# Substitutions in a minibinder against a DUF1795 domain-containing protein

The starting design was a 74-residue minibinder of four helices, set against a DUF1795 domain-containing protein from Alphaproteobacteria.

Target: MKLYNSIVYLKFFILFFSSTICYSNEYLENFIIPSDFQEKALVLDYNDSLTGIITISPKENIFSNYTWLNLYKLKVRELEYKSWLHDRLKKEVHNIIKVERLIRGPDSPIKDTLFDSARFSVPAIDDTIKKATLNPEWFCDSINSGFNKEGKYYQLYCAYPLGGFKFYLVLRLQNINNVYYYISASSLNNIRLRKVLEIADSFYLFK

Starting design: SKKKASDAALIIIFMRGQGYPELSEKLFNYVAENSKPGDVDKNLDVMGKFMRKYRKEHKEIADAVLKAIEEINS

In silico complex, binder last:
Amino acid sequence: MKLYNSIVYLKFFILFFSSTICYSNEYLENFIIPSDFQEKALVLDYNDSLTGIITISPKENIFSNYTWLNLYKLKVRELEYKSWLHDRLKKEVHNIIKVERLIRGPDSPIKDTLFDSARFSVPAIDDTIKKATLNPEWFCDSINSGFNKEGKYYQLYCAYPLGGFKFYLVLRLQNINNVYYYISASSLNNIRLRKVLEIADSFYLFK
Amino acid sequence: SKKKASDAALIIIFMRGQGYPELSEKLFNYVAENSKPGDVDKNLDVMGKFMRKYRKEHKEIADAVLKAIEEINS
């Protein structure tokens, strides 16, 4: 019983650490991440609908180019993807408008009517060019679909002028083994956005 | 200025996207309670005060926001 020497205990602890690191690596390896990007656990219990999993951003100053990718798990197991993505877009735009009005004050060029309920009852995404003409410079493509190693996903691709920048926002929804995952990606730079979307396309889930 | 205001707004928006939605909402509310809409220099000052209060609990994001504010003001 007193026969474990220090070397045996050290190797045993190292093996436990290795096992823990393997589980952590498996948990943190949902994406292929370039060396100039970093991945962190996303601690989010902000609302009832989303659980944060991972945030991915540039290593240098996390506000660099305002570029990020976030992975969430939905708390609901059943949804209709068009209405969910449209409602999610409305929430994201509302948050942007709210902050713009605080900082810019009453002279903000952003208007609340961009995403009123009438726009979501009409195929506004299918009429993106017409809606962009009526609503200054906020532009979304129709909901598209694509595939990755986990199967089919649905996506909204939007661009919005914010403070003299073009703010790109991508909302991606995917069902994997009866669980909905949501990827939110953003950048002020189209080249950076394409890099982040390449990271998003590498998504796969262990289990 | 327009750029300064836009950069200040992007900090709050970006905090939400970086996985700090609760802290971002608290920051938003603190700025709204302690400054006037559109007073960008005061908004940034108040943002800095808030982030310094939370620096112990949220060191990485607080340091990043404080650095971003410093860059906006430089």
């Amino acid at each position: 019983m007193k026969l474990y020497n220090s070397i045996v205990y050290l190797k045993f602890f190292i093996l436990f650490f290795s096992s823990t690191i393997c589980y952590s690596n498996e948990y943190l390896e949902n994406f292929i991440i370039p060396s100039d990007f970093q991945e962190k656990a996303l601690v989010l219990d902000y609302n009832d609908s989303l659980t944060g999993i991972i945030t991915i951003s540039p290593k240098e100053n996390i506000f660099s180019n305002y570029t990020w990718l976030n992975l969430y798990k939905l708390k609901v197991r059943e949804l209709e993807y068009k209405s969910w993505l449209h409602d999610r877009l409305k929430k994201e735009v509302h948050n942007i408008i709210k902050v713009e009005r605080l900082i810019r004050g009453p002279d903000s060029p952003i208007k609340d009517t961009l995403f009123d309920s009438a726009r979501f009852s009409v195929p506004a995404i299918d009429d993106t060019i017409k809606k962009a003409t009526l609503n200054p410079e906020w532009f979304c493509d129709s909901i598209n679909s694509g595939f990755n190693k986990e199967g089919k996903y649905y996506q909204l691709y939007c661009a919005y002028p914010l403070g003299g920048f073009k703010f790109y926002l991508v909302l991606r929804l995917q069902n994997i083994n009866n669980v909905y995952y949501y990827i939110s990606a953003s950048s002020l730079n189209n080249i950076r956005l394409r890099k982040v979307l390449e990271i998003a396309d590498s998504f796969y889930l262990f289990k | 200025s327009k750029k300064k205001a836009s950069d200040a707004a992007l900090i709050i928006i970006f905090m939400r996207g970086q996985g700090y939605p609760e802290l971002s909402e608290k920051l938003f509310n603190y700025v709204a309670e302690n400054s006037k809409p559109g007073d960008v220099d005061k908004n940034l000052d108040v943002m800095g005060k808030f982030m310094r209060k939370y620096r112990k609990e949220h060191k990485e994001i607080a340091d990043a926001v404080l650095k971003a504010i410093e860059e906006i003001n430089s």

All structures, and the effect of each substitution on binding, were inferred from computer predictions rather than measured.

Binder helix 1 supplied a row of hydrophobic side chains, from Leu10 to Met15, which met the target's Phe63, Tyr66, Trp68, Ile96 and Val99. Helix 2 lay against the target helix bearing Lys98 and Leu102, helix 3 touched target Ile103, and helix 4 helped surround target Phe63. Binder Glu25 and Glu60 formed salt bridges with target lysines.

Each round was compared with the baseline, the best design up to that point. Substitutions always refer to the binder.

## Round 1: Arg16→Ser/Gln18→Trp

Predicted binding after Arg16→Ser/Gln18→Trp was weaker. In helix 1, Arg16 had only grazed the target, while Gln18 had hydrogen-bonded to target Ser57 and rested against Ile62. The variant could not be placed reliably. A bulky indole may have suited the glutamine's site poorly, but neither substitution was tested alone.

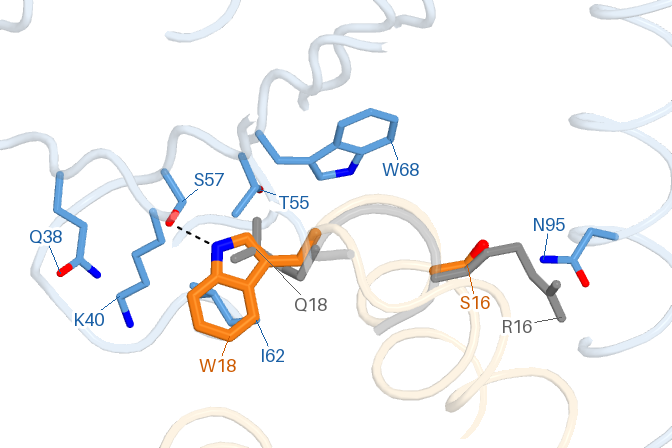
Arg16→Ser/Gln18→Trp, with old side chains gray, new ones orange and target residues, including Ser57, Ile62 and Asn95, blue. The close-ups each come from a single predicted structure, whose polar contacts are dashed; only those that persist from model to model count as bonds in the text.

## Round 2: Met15→Gln

Giving the binder Met15→Gln produced essentially no change in modelled binding. Met15 in helix 1 had touched target Phe63, whereas the polar glutamine found no lasting partner. New contacts from binder Ile13 to target Phe167 and binder Ala68 to target Phe63 may have compensated. Methionine was retained.

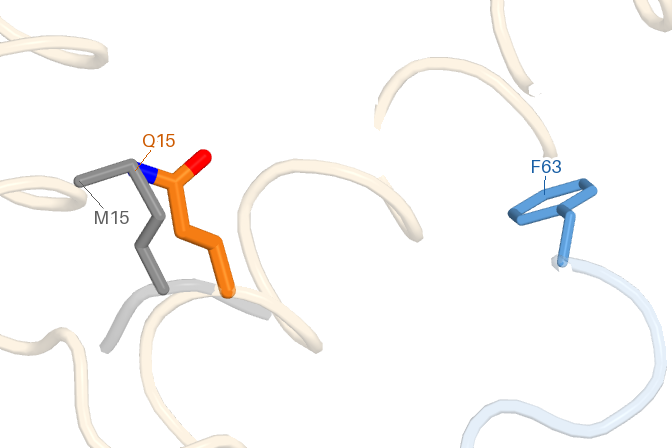
Met15→Gln beside target Phe63.

## Round 3: Pro21→Met

Against the baseline, the computed outcome for Pro21→Met was a wash. Proline in helix 2 had leaned on target Leu44, and methionine reached target Tyr46 instead. One hydrophobic contact apparently replaced another of similar worth, and proline stayed.

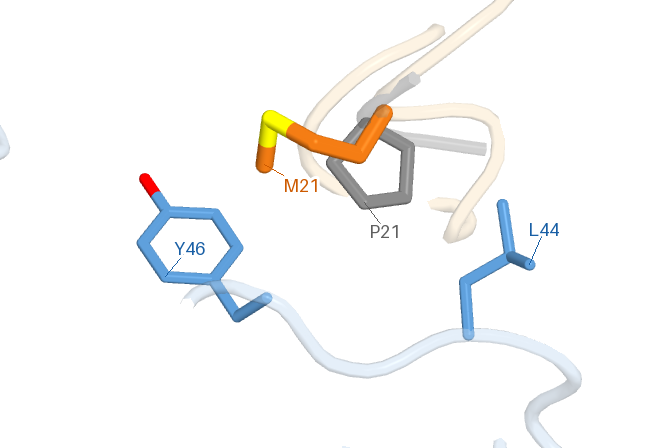
Pro21→Met with target Leu44 and Tyr46.

## Round 4: Ile61→Tyr

Binding after Ile61→Tyr was predicted to be weaker. Ile61 in helix 4 had been part of the nonpolar cluster around target Phe63. With tyrosine the binder's position became uncertain, perhaps because that cluster could not accommodate a larger ring with a polar tip.

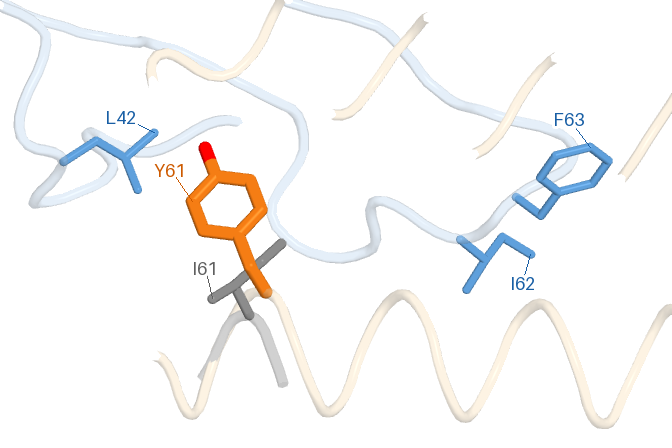
Ile61→Tyr near target Leu42, Ile62 and Phe63.

## Round 5: Gly17→Glu

Introducing Gly17→Glu resulted in a predicted loss of binding. The backbone of Gly17 in helix 1 had hydrogen-bonded to Asn70 on a target strand, and no dependable complex emerged with glutamate. Glycine permits a close approach, which probably left little room for a charged side chain.

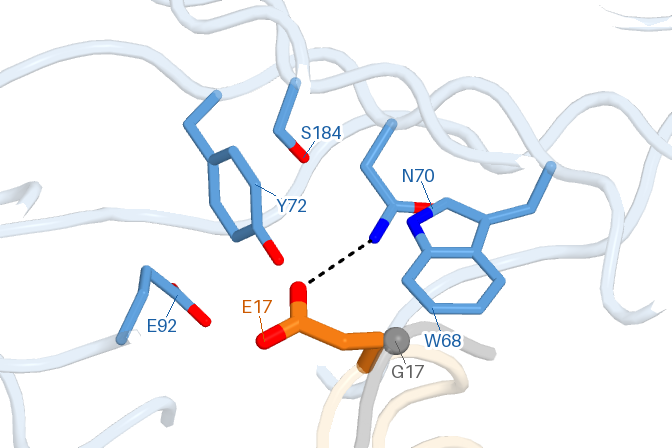
Gly17→Glu among target Trp68, Asn70, Tyr72 and Glu92.

## Round 6: Gly38→Ile/Val40→Met

Relative to the baseline, the modelled outcome for Gly38→Ile/Val40→Met was a large loss. Gly38, in a binder loop, had shared a backbone hydrogen bond with target Leu102, while Val40 in helix 3 had only brushed target Ile103. The variant had no well-defined placement. Branched isoleucine may have strained the loop, although the methionine could also have been responsible.

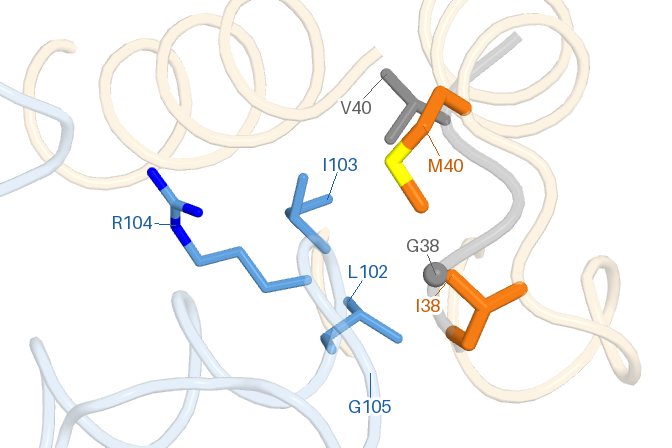
Gly38→Ile/Val40→Met laid onto the earlier design's pose, beside target Leu102, Ile103, Arg104 and Gly105.

## Round 7: Ile13→Val

Computed binding after Ile13→Val was weaker. Ile13 in helix 1 had nestled against target Ile96 and Val99, and the valine variant could not be positioned with confidence. Valine is only one carbon smaller, which suggested that this hydrophobic site needed to be well filled.

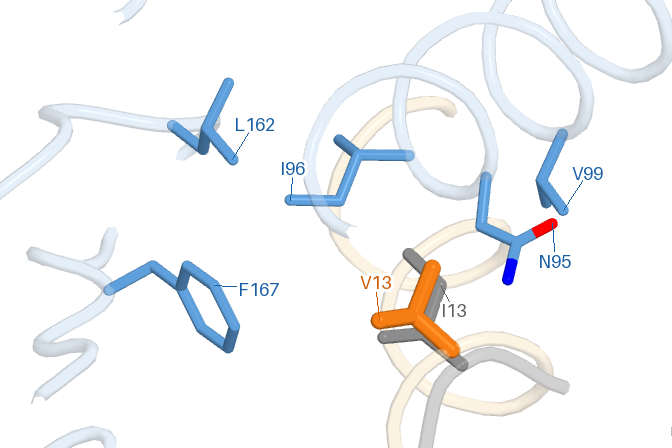
Ile13→Val with target Ile96, Val99, Leu162 and Phe167.

## Round 8: Glu60→Lys

With Glu60→Lys, the expected result was a loss of binding. Glu60 in helix 4 had formed a salt bridge with target Lys40. No reliable arrangement was found for the variant, but reversing the charge plausibly turned attraction into repulsion.

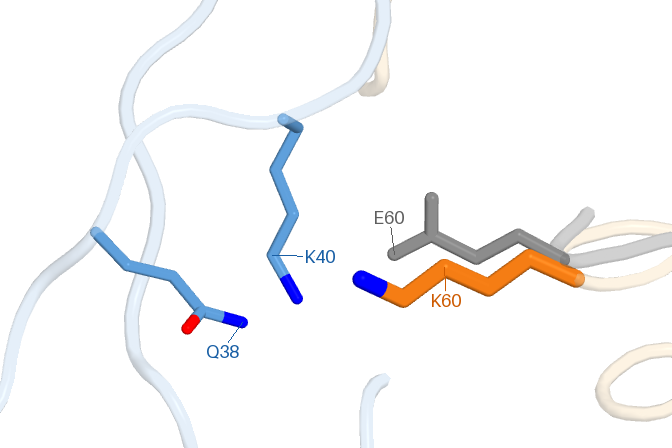
Glu60→Lys near target Gln38 and Lys40.

## Round 9: Glu22→Leu

Compared with the baseline, Glu22→Leu was a predicted draw. Both side chains lay against target Tyr46 from helix 2, so that contact seemed not to need a charge. Binder Arg16 gained a salt bridge to target Glu92, and binder Ala32 met target Leu102, without net benefit. Leucine was not adopted.

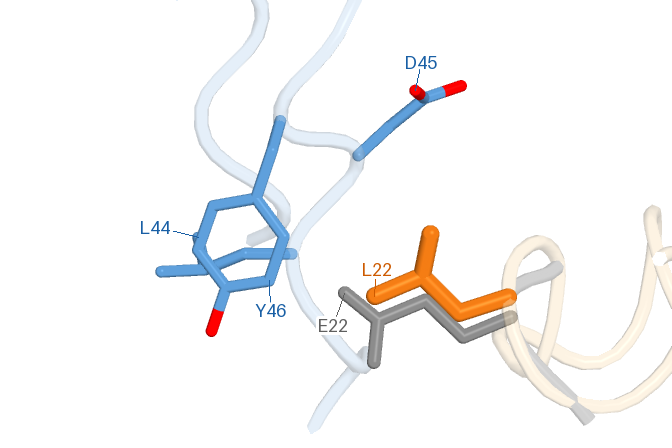
Glu22→Leu beside target Leu44, Asp45 and Tyr46.

## Round 10: Ser6→Ala

Modelled binding after Ser6→Ala was about the same. Ser6 in helix 1 had hydrogen-bonded to target Arg104 and the backbone of Gly163. Alanine lost those bonds but still touched Gly163 and added target Phe165. Binder Ala68 also reached target Phe63, while binder Gln18 left target Ile62. The exchanges apparently balanced, and serine stayed.

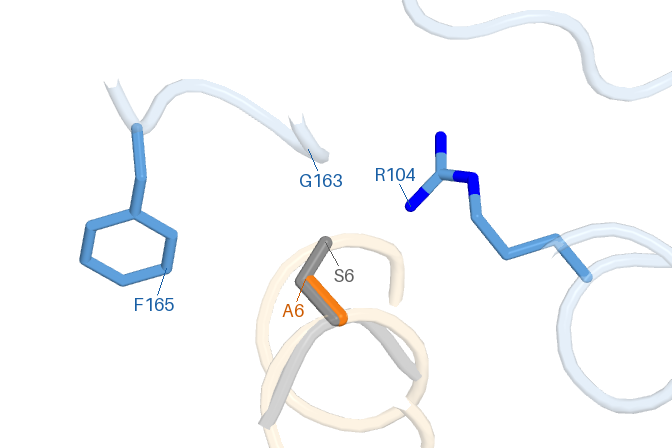
Ser6→Ala with target Arg104, Gly163 and Phe165.

## Round 11: Glu25→Trp

Taking on Glu25→Trp cost the binder predicted affinity. Glu25 in helix 2 had touched target Tyr46 and paired with target Lys98. Tryptophan cannot form that salt bridge and adds bulk. Either could have mattered, as the variant's placement was unresolved. The starting design remained the baseline.

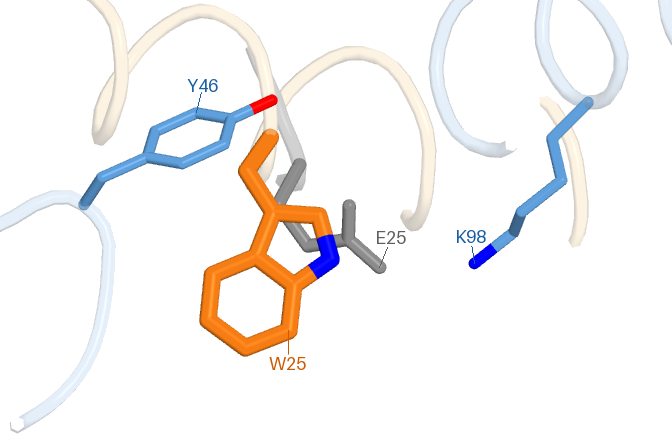
Glu25→Trp near target Tyr46 and Lys98.

## Round 12: Phe28→Tyr/His58→Tyr

Against the baseline, the computed outcome for Phe28→Tyr/His58→Tyr was a gain. Tyr28 in helix 2 kept the phenylalanine's contacts with target Lys98, Val99 and Leu102. Binder loop position 58 had no consistent contact before or after, while binder Ala68 gained one with target Phe63.

That Ala68 contact had also appeared in neutral rounds, so the contacts did not explain the gain, and neither tyrosine could be credited alone. Both were carried forward.

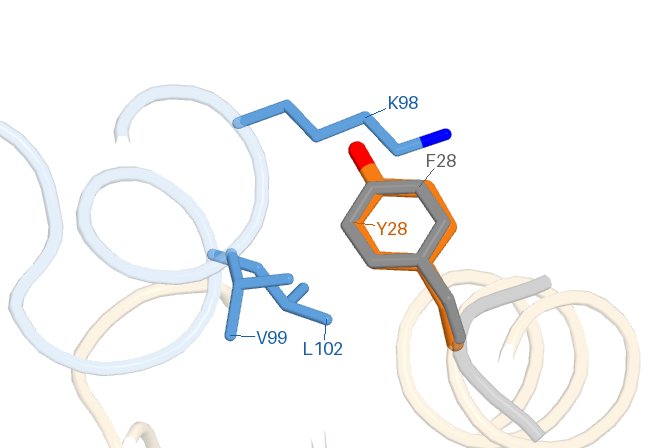
Phe28→Tyr with target Lys98, Val99 and Leu102.

## Round 13: Asn43→Gln

Predicted binding after Asn43→Gln was stronger. Asn43 in helix 3 had rested against target Ile103. Glutamine kept that contact and added a hydrogen bond to the Ile103 backbone, probably because its extra methylene brought the amide within reach. Nearby, binder Pro37 met target Gly105, and binder Gly38 lost its backbone bond to target Leu102. This design became the baseline.

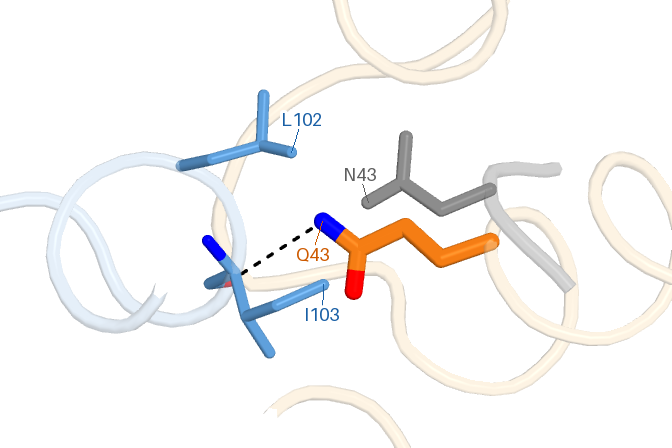
Asn43→Gln beside target Leu102 and Ile103.

## Round 14: Glu22→Lys

Giving the binder Glu22→Lys brought an improvement in modelled binding. In this baseline, Glu22 of helix 2 had no persistent partner. Lysine lay against target Asp45, and the backbones of binder Lys22 and Leu23 both hydrogen-bonded to that residue. Binder Arg16 formed a salt bridge with target Glu92, though it also approached the like charge of target Arg88.

Leucine had removed the negative charge without benefit, albeit in an earlier baseline, so a positive charge may have helped draw in the acidic target loop. Lys22 was kept.

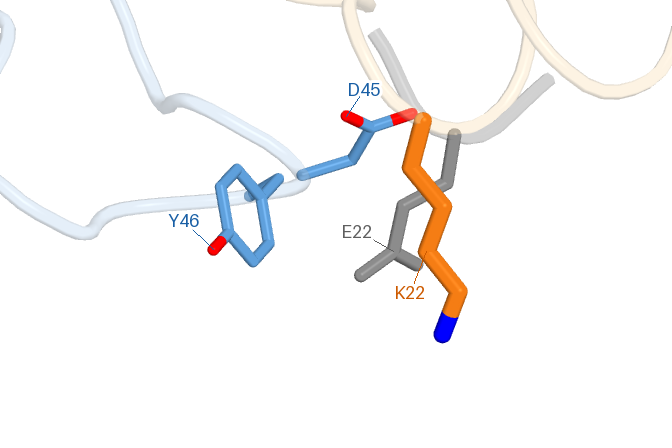
Glu22→Lys with target Asp45 and Tyr46.

## Round 15: Tyr28→Glu/Gly38→Asp

Set against the new baseline, Tyr28→Glu/Gly38→Asp was a predicted wash. In helix 2, Glu28 still touched target Leu102 but traded the ring's packing against Lys98 and Val99 for a salt bridge to Lys98. In the loop, Asp38 preserved the backbone bond that Gly38 by then made with target Ile103, and added contact with target Arg104.

Binder Arg16 lost its bridge to target Glu92, and binder Ile61 lost touch with target Phe63. Gains and losses may have cancelled, and neither substitution was kept.

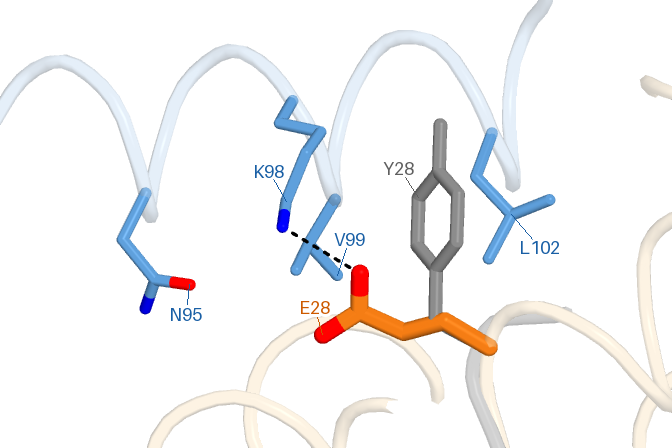
Tyr28→Glu among target Asn95, Lys98, Val99 and Leu102.

## Round 16: Phe14→His

Computed binding after Phe14→His was about the same. From helix 1, histidine retained contacts with target Phe63, Tyr66 and Trp68 but lost Phe167. A smaller, more polar ring seemed adequate for this aromatic patch, though it offered no advantage, and phenylalanine stayed.

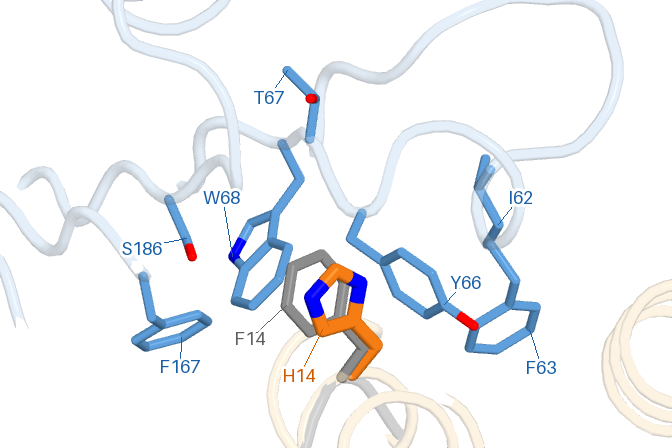
Phe14→His with target Phe63, Tyr66, Trp68 and Phe167.

## The final design

The best design came from round 14 and carried Glu22→Lys/Phe28→Tyr/Asn43→Gln/His58→Tyr. It was predicted to bind far better than the start, with a confidently modelled interface.

Final design: SKKKASDAALIIIFMRGQGYPKLSEKLYNYVAENSKPGDVDKQLDVMGKFMRKYRKEYKEIADAVLKAIEEINS

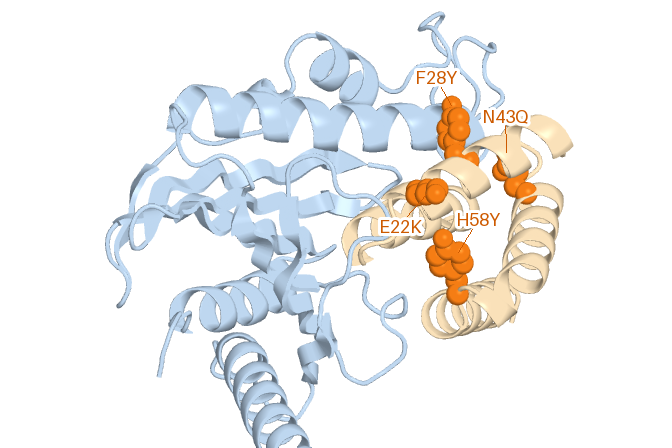
The whole final complex, with the target pale blue, the binder pale orange and side chains that differ from the start as orange spheres.

## What this target wants from a binder

The predictions favored a hydrophobic center. Binder Leu10 and Phe14 met the target's aromatic residues, binder Ile12 and Ile13 met the helix bearing Val99, and binder Ile11, Ile61, Ala64, Val65 and Ala68 surrounded target Phe63. Isoleucine was preferred over valine at binder position 13 and over tyrosine at 61, and glycine over glutamate at 17.

Around that center, they favored complementary polar groups: binder Lys22 by target Asp45, binder Glu25 and Glu60 by target Lys98 and Lys40, and an amide at 43 long enough to reach the backbone of target Ile103. Tyrosines at binder positions 28 and 58 were favored as a pair, while positions 6, 14, 15 and 21 tolerated the alternatives tried.

The predictions argued against shrinking or crowding the closely fitted sites at 13, 17 and 61, and against replacing the salt-bridging glutamates with a bulky or positive side chain. They also disfavored Arg16→Ser/Gln18→Trp and especially Gly38→Ile/Val40→Met, although aspartate was tolerated at 38 in another pairing, so glycine itself did not appear essential there.